# Substitutions in a minibinder against a Blautia Hpt domain

A lone cysteine sat on a loop of the target site, amid helices bearing leucines, isoleucines and several positively charged side chains. The target was an Hpt domain-containing protein from Blautia, possibly just one domain of it, and the binder was a helical miniprotein of 68 residues. All structures and binding effects described here came from computational prediction, not laboratory measurement.

Target sequence: MNLAECYGEMGADYQGTMQRLCSEKLIERIVLKFLEDPSFGQLQEGLEMHNHQQAFQAAHTLKGISQNLGFTKLGEASAELTDSLRKALDSTAYVQFEQVKSEYTTAIRTIEKYREGK

Starting binder: QTLAERLQAVRDLPEFYKIAVLQYGIPLEELARSLKKFKKGATPDERRVAIESYKRVKGEIEAEKARQ

Structure prediction before any mutation:
């Protein structure tokens, strides 16, 4: 599976990402490093510990990374959660986190599949 | 993708570049080459935003590396 197929499988926007970063090698390196990015773990921990500031900062970071990598579904879910967390840490954020977790899990699984098939 | 969405993506690039360099270990020179290619294909508004954002984030990256 090549990088474009990886993007297709996760429903991500390869063409838009290529327009922004202008290098398949750069995209690949950053995508593989995303597997080690602590933002999702920090978001989950922040929500579990009821740490509003940690949760908001982690969601905001995950949104930015996802949007720049063209992870459209994860980026949209993260943006929605970020907007809610900007206002308050309440039940809406915990519900929205479930969609973020779902999209993150799909992205990680797909990227791991890509890496293993190289 | 609308012009407003494209400009917002360009405005977010500096923070993304900070993470790529400082957290992911991507060489700043590789990002600079990528930005140079982007600027050649960019509209005047995209180029202006990219230049302004890059200047700000370059200073931030250099300051953070000095603290490490």
């Amino acid at each position: 599976m090549n990088l474009a197929e990886c993007y297709g499988e996760m429903g991500a926007d390869y063409q838009g990402t290529m327009q922004r970063l202008c290098s398949e090698k750069l995209i690949e390196r950053i995508v593989l490093k995303f597997l080690e990015d602590p933002s999702f773990g920090q978001l989950q921990e922040g929500l579990e510990m009821h740490n509003h500031q940690q949760a908001f900062q982690a969601a905001h970071t995950l949104k930015g990374i996802s949007q720049n990598l063209g992870f459209t579904k994860l980026g949209e879910a993260s943006a929605e959660l970020t907007d809610s967390l900007r206002k308050a840490l309440d039940s809406t954020a915990y519900v929205q986190f479930e969609q973020v977790k779902s999209e993150y899990t799909t992205a990680i699984r797909t990227i791991e599949k890509y890496r293993e098939g190289k | 993708q609308t012009l407003a969405e494209r400009l917002q993506a360009v405005r977010d690039l500096p923070e993304f570049y900070k993470i790529a360099v400082l957290q992911y270990g991507i060489p700043l020179e590789e990002l600079a080459r990528s930005l140079k290619k982007f600027k050649k294909g960019a509209t005047p508004d995209e180029r202006r935003v990219a230049i302004e954002s890059y200047k700000r984030v370059k200073g931030e990256i250099e300051a953070e590396k000095a603290r490490q």

The binder's first helix presented F16, I19, Q23 and Y24 to the target. I26 followed in a loop, and the second helix contributed E30, L31, S34, K37 and F38. Each design was built on, and compared with, the best one so far, called the baseline.

## Design 1: L3→K

Against the target, the L3→K form was predicted to perform on a par with the baseline. Neither leucine nor lysine made lasting contact with the target from this early position in the first helix, so the added charge had no evident partner. The substitution was not kept.

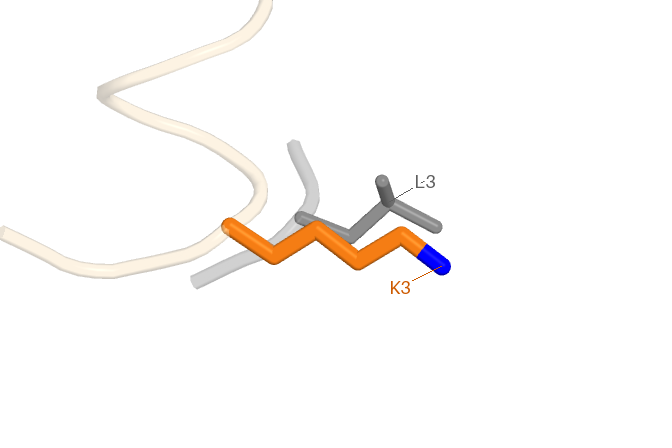
L3→K, with no target residue near enough to draw; close-ups show the old side chain in gray, the new in orange and target residues in blue. These views use one predicted model apiece and draw its polar contacts as dashes; some don't hold up in repeat predictions, and the text doesn't count them.

## Design 2: A9→R and T43→S

With A9→R and T43→S, the binder was expected to bind more readily. Binder A9 had only grazed target R20 and N68, whereas the longer arginine lay against target R20 and Q67 and hydrogen-bonded to Q67. Loop position 43 stayed clear of the target with either residue. The extra reach may have helped, but neither substitution was tested alone. Both entered the baseline.

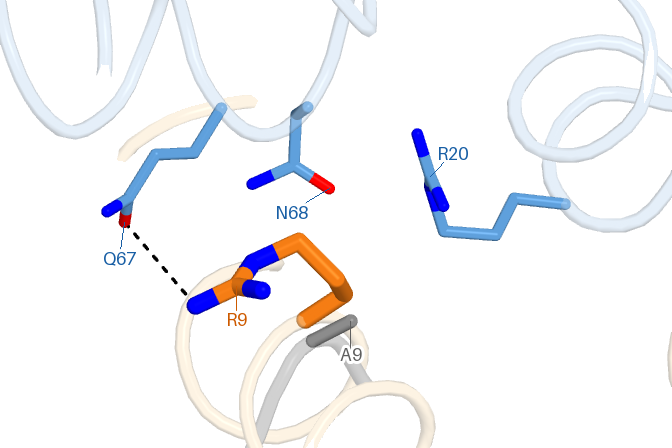
A9→R with target R20, Q67 and N68.

## Design 3: F38→R

According to the model, F38→R likely diminished binding. Binder F38, in the second helix, had rested against target R20, and the arginine did too. Meanwhile, binder R9 lost its hold on target Q67 and sat with its charge close to R20. An aromatic ring can lie favorably along an arginine, so exchanging it for another positive charge plausibly cost stability. The baseline kept F38.

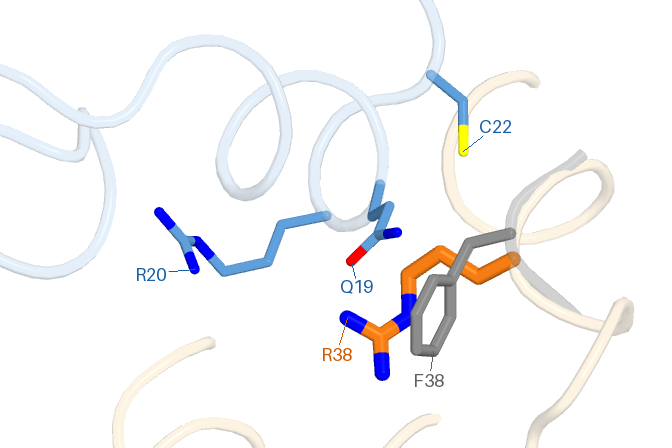
F38→R with target Q19, R20 and C22.

## Design 4: I26→R

The I26→R form performed far worse than the baseline in the prediction. From the binder's loop, I26 had fitted against target R29 and I30; with arginine, the model could not place the binder reliably. A positive charge would probably be unwelcome beside both the target's arginine and its nonpolar isoleucine. The substitution was dropped.

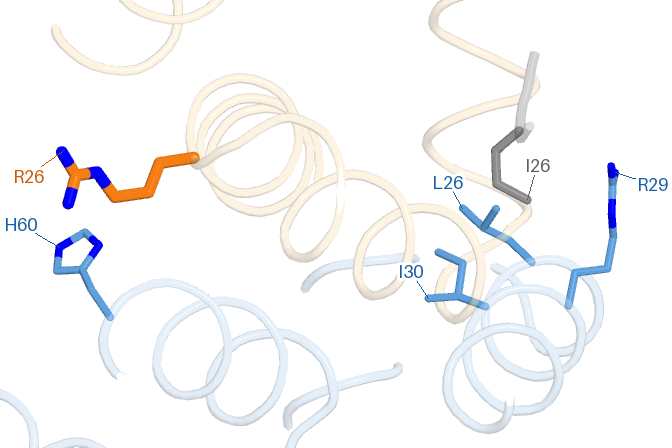
I26→R laid onto the earlier design's pose, with target L26, R29, I30 and H60.

## Design 5: F16→R

Carrying F16→R, the binder was expected to bind much less readily. Binder F16 had nestled among target L21, I30, N68 and L69, a largely nonpolar patch. The variant yielded no trustworthy arrangement, so its contacts could not be read. The likely difficulty was losing the ring while bringing a charge into a greasy hollow. F16 stayed.

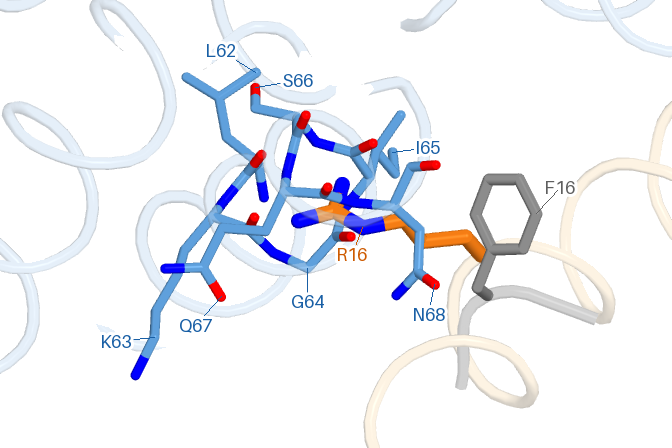
F16→R laid onto the earlier design's pose, with target residues including G64, I65 and N68.

## Design 6: Y24→F and S34→D

The model suggested that Y24→F with S34→D greatly weakened binding. Binder Y24 had lain against target I30, K33, F34 and D37 and hydrogen-bonded to D37, while binder S34 had bonded to the backbone of target L21. The variant's placement was too uncertain to interpret. Both substitutions removed a hydroxyl donor, and aspartate added a charge near a nonpolar residue, so either or both could have been responsible. Neither was kept.

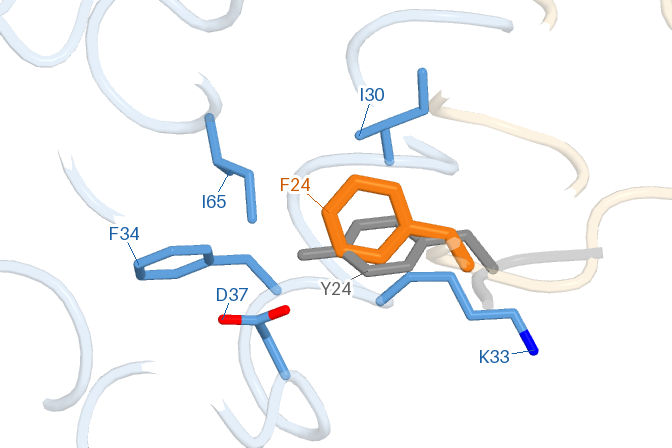
Y24→F with target I30, K33, F34, D37 and I65.

## Design 7: I26→T

Against the target, the I26→T form was computed to fare worse than the baseline. Threonine still touched target R29 but lost the isoleucine's contact with target I30, while binder F38 picked up target C22. Threonine is branched like isoleucine but shorter and more polar. Together with the arginine result, this suggested that the position needed enough hydrocarbon to cover I30. I26 remained.

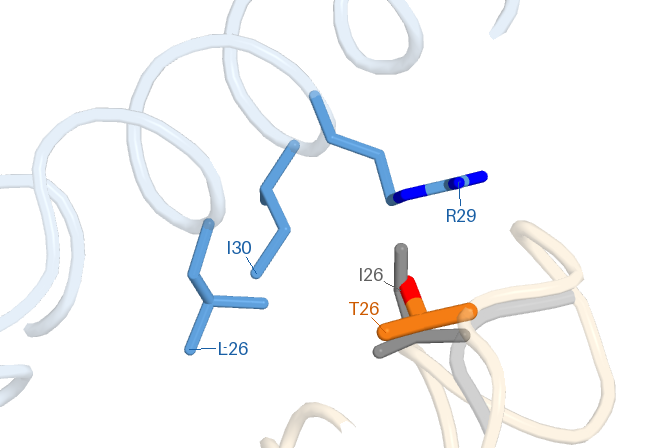
I26→T with target L26, R29 and I30.

## Design 8: Y24→H

With Y24→H, predicted binding fell steeply. The model found no dependable way to seat this variant. Histidine is aromatic and can form hydrogen bonds, but it is smaller and more polar than tyrosine, and probably could not both cover target I30, K33 and F34 and reach target D37. The baseline retained Y24.

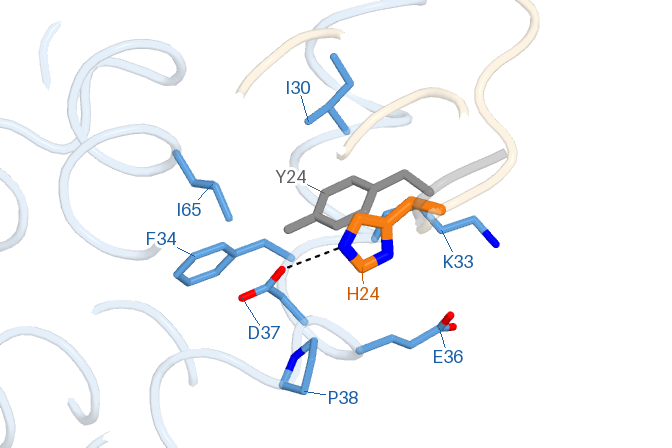
Y24→H with target residues including I30, K33, F34 and D37.

## Design 9: K39→L

By the model's account, K39→L likely enhanced binding. Neither residue at this position in the binder's second helix had sustained contact with the target. Binder R9 actually gave up its contact with target R20 and its hydrogen bond to Q67, leaving its charge near R20, so the contacts did not explain the gain. Leucine may have steadied the helix, or less positive charge may have suited this basic site. K39→L joined the baseline.

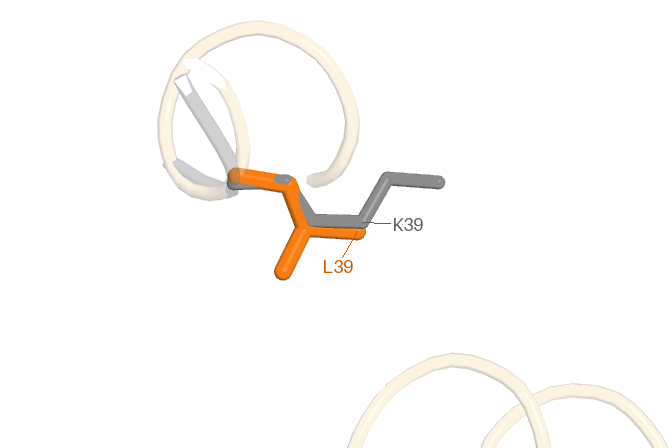
K39→L, with no target residue near enough to draw.

## Design 10: I19→Q

The I19→Q form was predicted to perform worse than the baseline. Glutamine kept the isoleucine's contact with target I65, but binder F16, a turn away on the first helix, lost the contact it had by then made with I65. Binder F38 gained target C22. A polar amide was probably a poorer cover for this nonpolar surface, and may have loosened the neighboring ring's fit. I19 was retained.

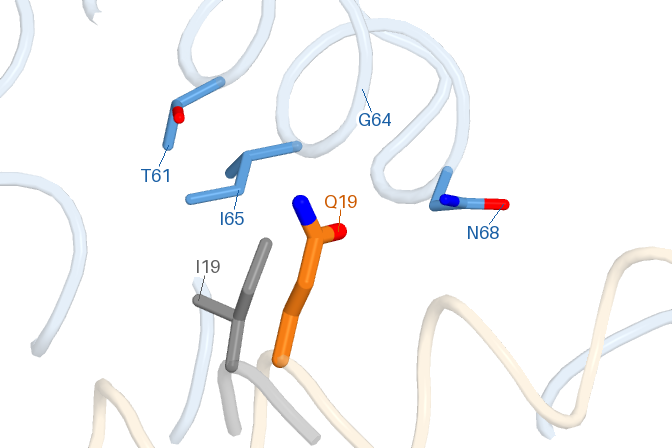
I19→Q with target T61, G64, I65 and N68.

## Design 11: S34→T

With S34→T, the binder was expected to engage the target more readily. Serine's hydrogen bond to the backbone of target L21 gave way to threonine lying against target L21 and C22. Contact with target L26 also passed from binder E30 to binder I26. The added methyl group appeared to offer a snugger fit, worth more than the lost bond. This design became the baseline.

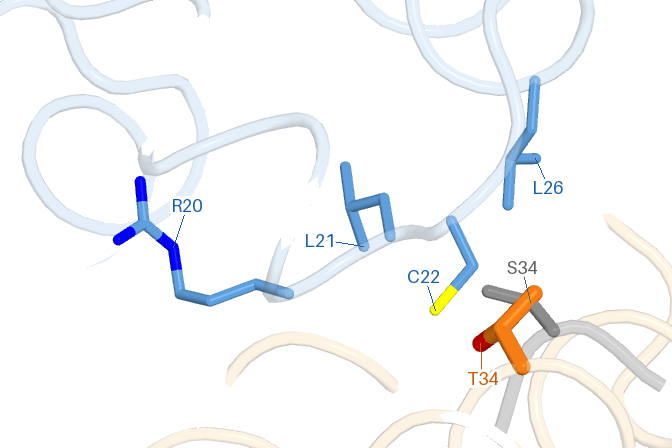
S34→T with target R20, L21, C22 and L26.

## Design 12: F16→S

The model indicated that F16→S sharply diminished binding. The ring had spanned target L21, I30, I65, N68 and L69; serine offered only a backbone hydrogen bond to N68. The binder shifted, bringing its Y17 onto target L21 and L26, while binder Y24, T34 and K37 lost target F34, L21 and C22, respectively. Serine was presumably too small to fill the hollow that held the binder in register. The baseline was unchanged.

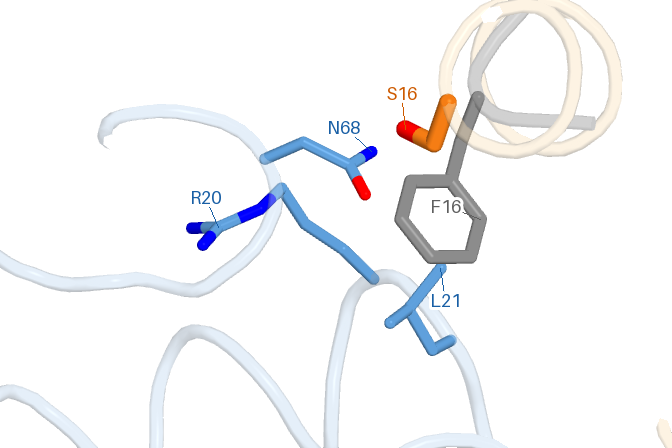
F16→S with target R20, L21 and N68, the old binder laid onto the new pose.

## Design 13: F38→R

Tried on the newer baseline, the F38→R form again performed worse in the prediction. Phenylalanine had touched target Q19 and R20, whereas arginine touched R20 and C22. Binder T34 traded target C22 for L26, binder I26 lost target L26, and binder F16 lost target L69. The repeat strengthened the inference that a neutral ring suited R20 better than a like charge did. F38 stayed.

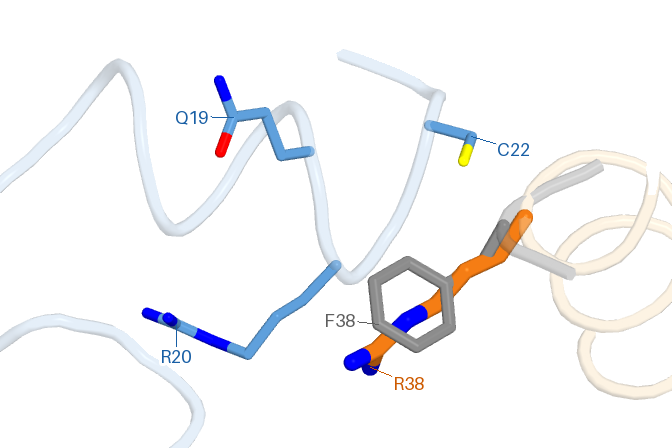
F38→R with target Q19, R20 and C22.

## Design 14: Q23→R and R56→K

With Q23→R and R56→K, the binder was expected to bind about as before. Binder Q23 had by now only brushed target D37 and P38. Arginine formed a salt bridge with D37, leaned on P38 and hydrogen-bonded to target S39, although binder Y24 lost target F34. Position 56, in the third helix, stayed off the target throughout. That loss, or the cost of stripping water from charged groups, may have offset the new bonds. Neither substitution was carried forward.

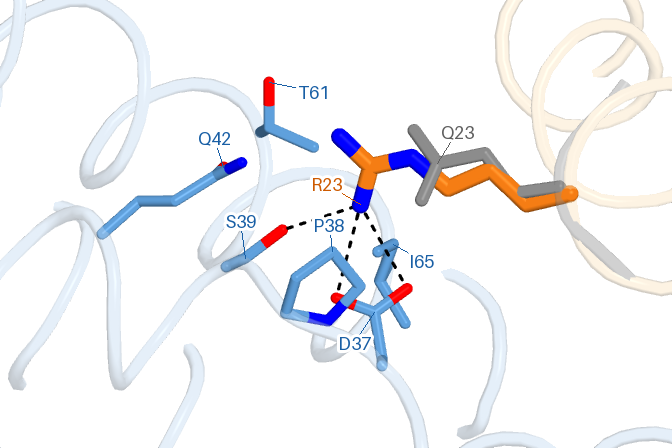
Q23→R with target residues including D37, P38 and S39.

## Design 15: Y24→F and E30→A

According to the model, Y24→F with E30→A greatly reduced binding. Phenylalanine stayed against target I30, K33 and D37 and gained I65, but lost target F34 and the hydrogen bond to D37. Alanine removed binder E30's salt bridge with target R29. Binder Q23 bonded to D37 instead, and binder F38 lost target Q19. Two polar anchors had gone at once, so their shares of the loss could not be separated. Both substitutions were dropped.

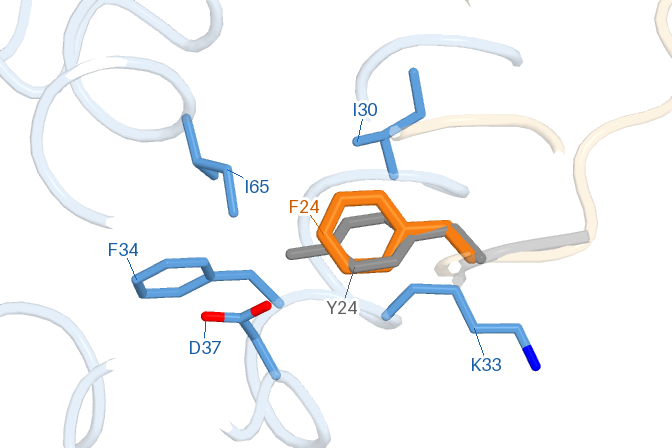
Y24→F with target I30, K33, F34, D37 and I65.

## Design 16: F16→Y and T34→Y

The form with F16→Y and T34→Y was predicted to perform far worse than the baseline. Binder Y16 left the nonpolar patch for target R20, with a backbone hydrogen bond to N68, and binder Y34 moved from target L21 and C22 to S23 and L26. The whole binder shifted: its L13 and Y17 came into contact, while its I26 lost target L26 and I30 and its Y24 lost target F34. The hydroxyl at 16, the bulk at 34, or both may have prevented the earlier fit. Neither was kept.

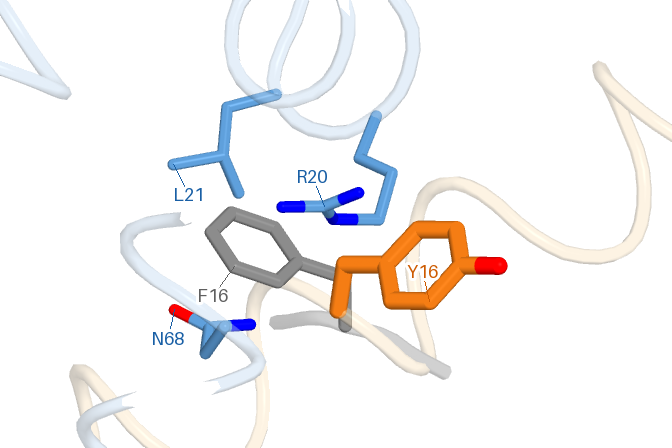
F16→Y with target R20, L21 and N68, the old binder laid onto the new pose.

## The resulting binder

Design 11 was the best overall. It carried A9→R, S34→T, K39→L and T43→S, and was predicted to bind far better than the starting binder, with a confidently modelled interface.

Final binder: QTLAERLQRVRDLPEFYKIAVLQYGIPLEELARTLKKFLKGASPDERRVAIESYKRVKGEIEAEKARQ

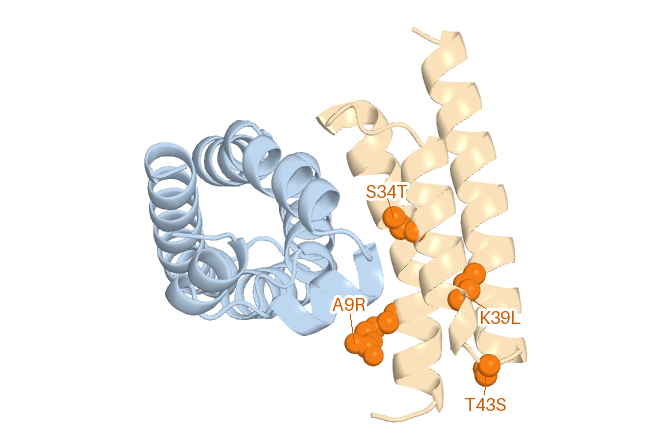
The final complex, with the target in pale blue, the binder in pale orange and side chains that differ from the start as orange spheres.

## What the predictions favored

The predictions favored a nonpolar center: binder F16 among target L21, I30, I65, N68 and L69, binder I19 over target I65, and binder I26 against target L26, R29 and I30. Every polar or charged replacement tried at these positions came out worse. Binder Y24 supplied both a broad ring and a hydroxyl for target D37. Every design lacking it fared far worse, although the hydroxyl alone was never isolated, nor was the salt bridge from binder E30 to target R29.

Around target R20, L21 and C22, the preference was for a small, branched threonine at binder position 34 and a neutral aromatic at 38. Leucine was favored over lysine at 39 without touching the target. The case for binder R9 was less clear, since it arrived with S43 and later lost its hydrogen bond, and extra polar bonds from position 23 brought no net gain in the one pairing tried. Above all, the predictions argued against shrinking the rings at 16 and 24, and against putting arginine into the nonpolar center or at 38, beside target R20.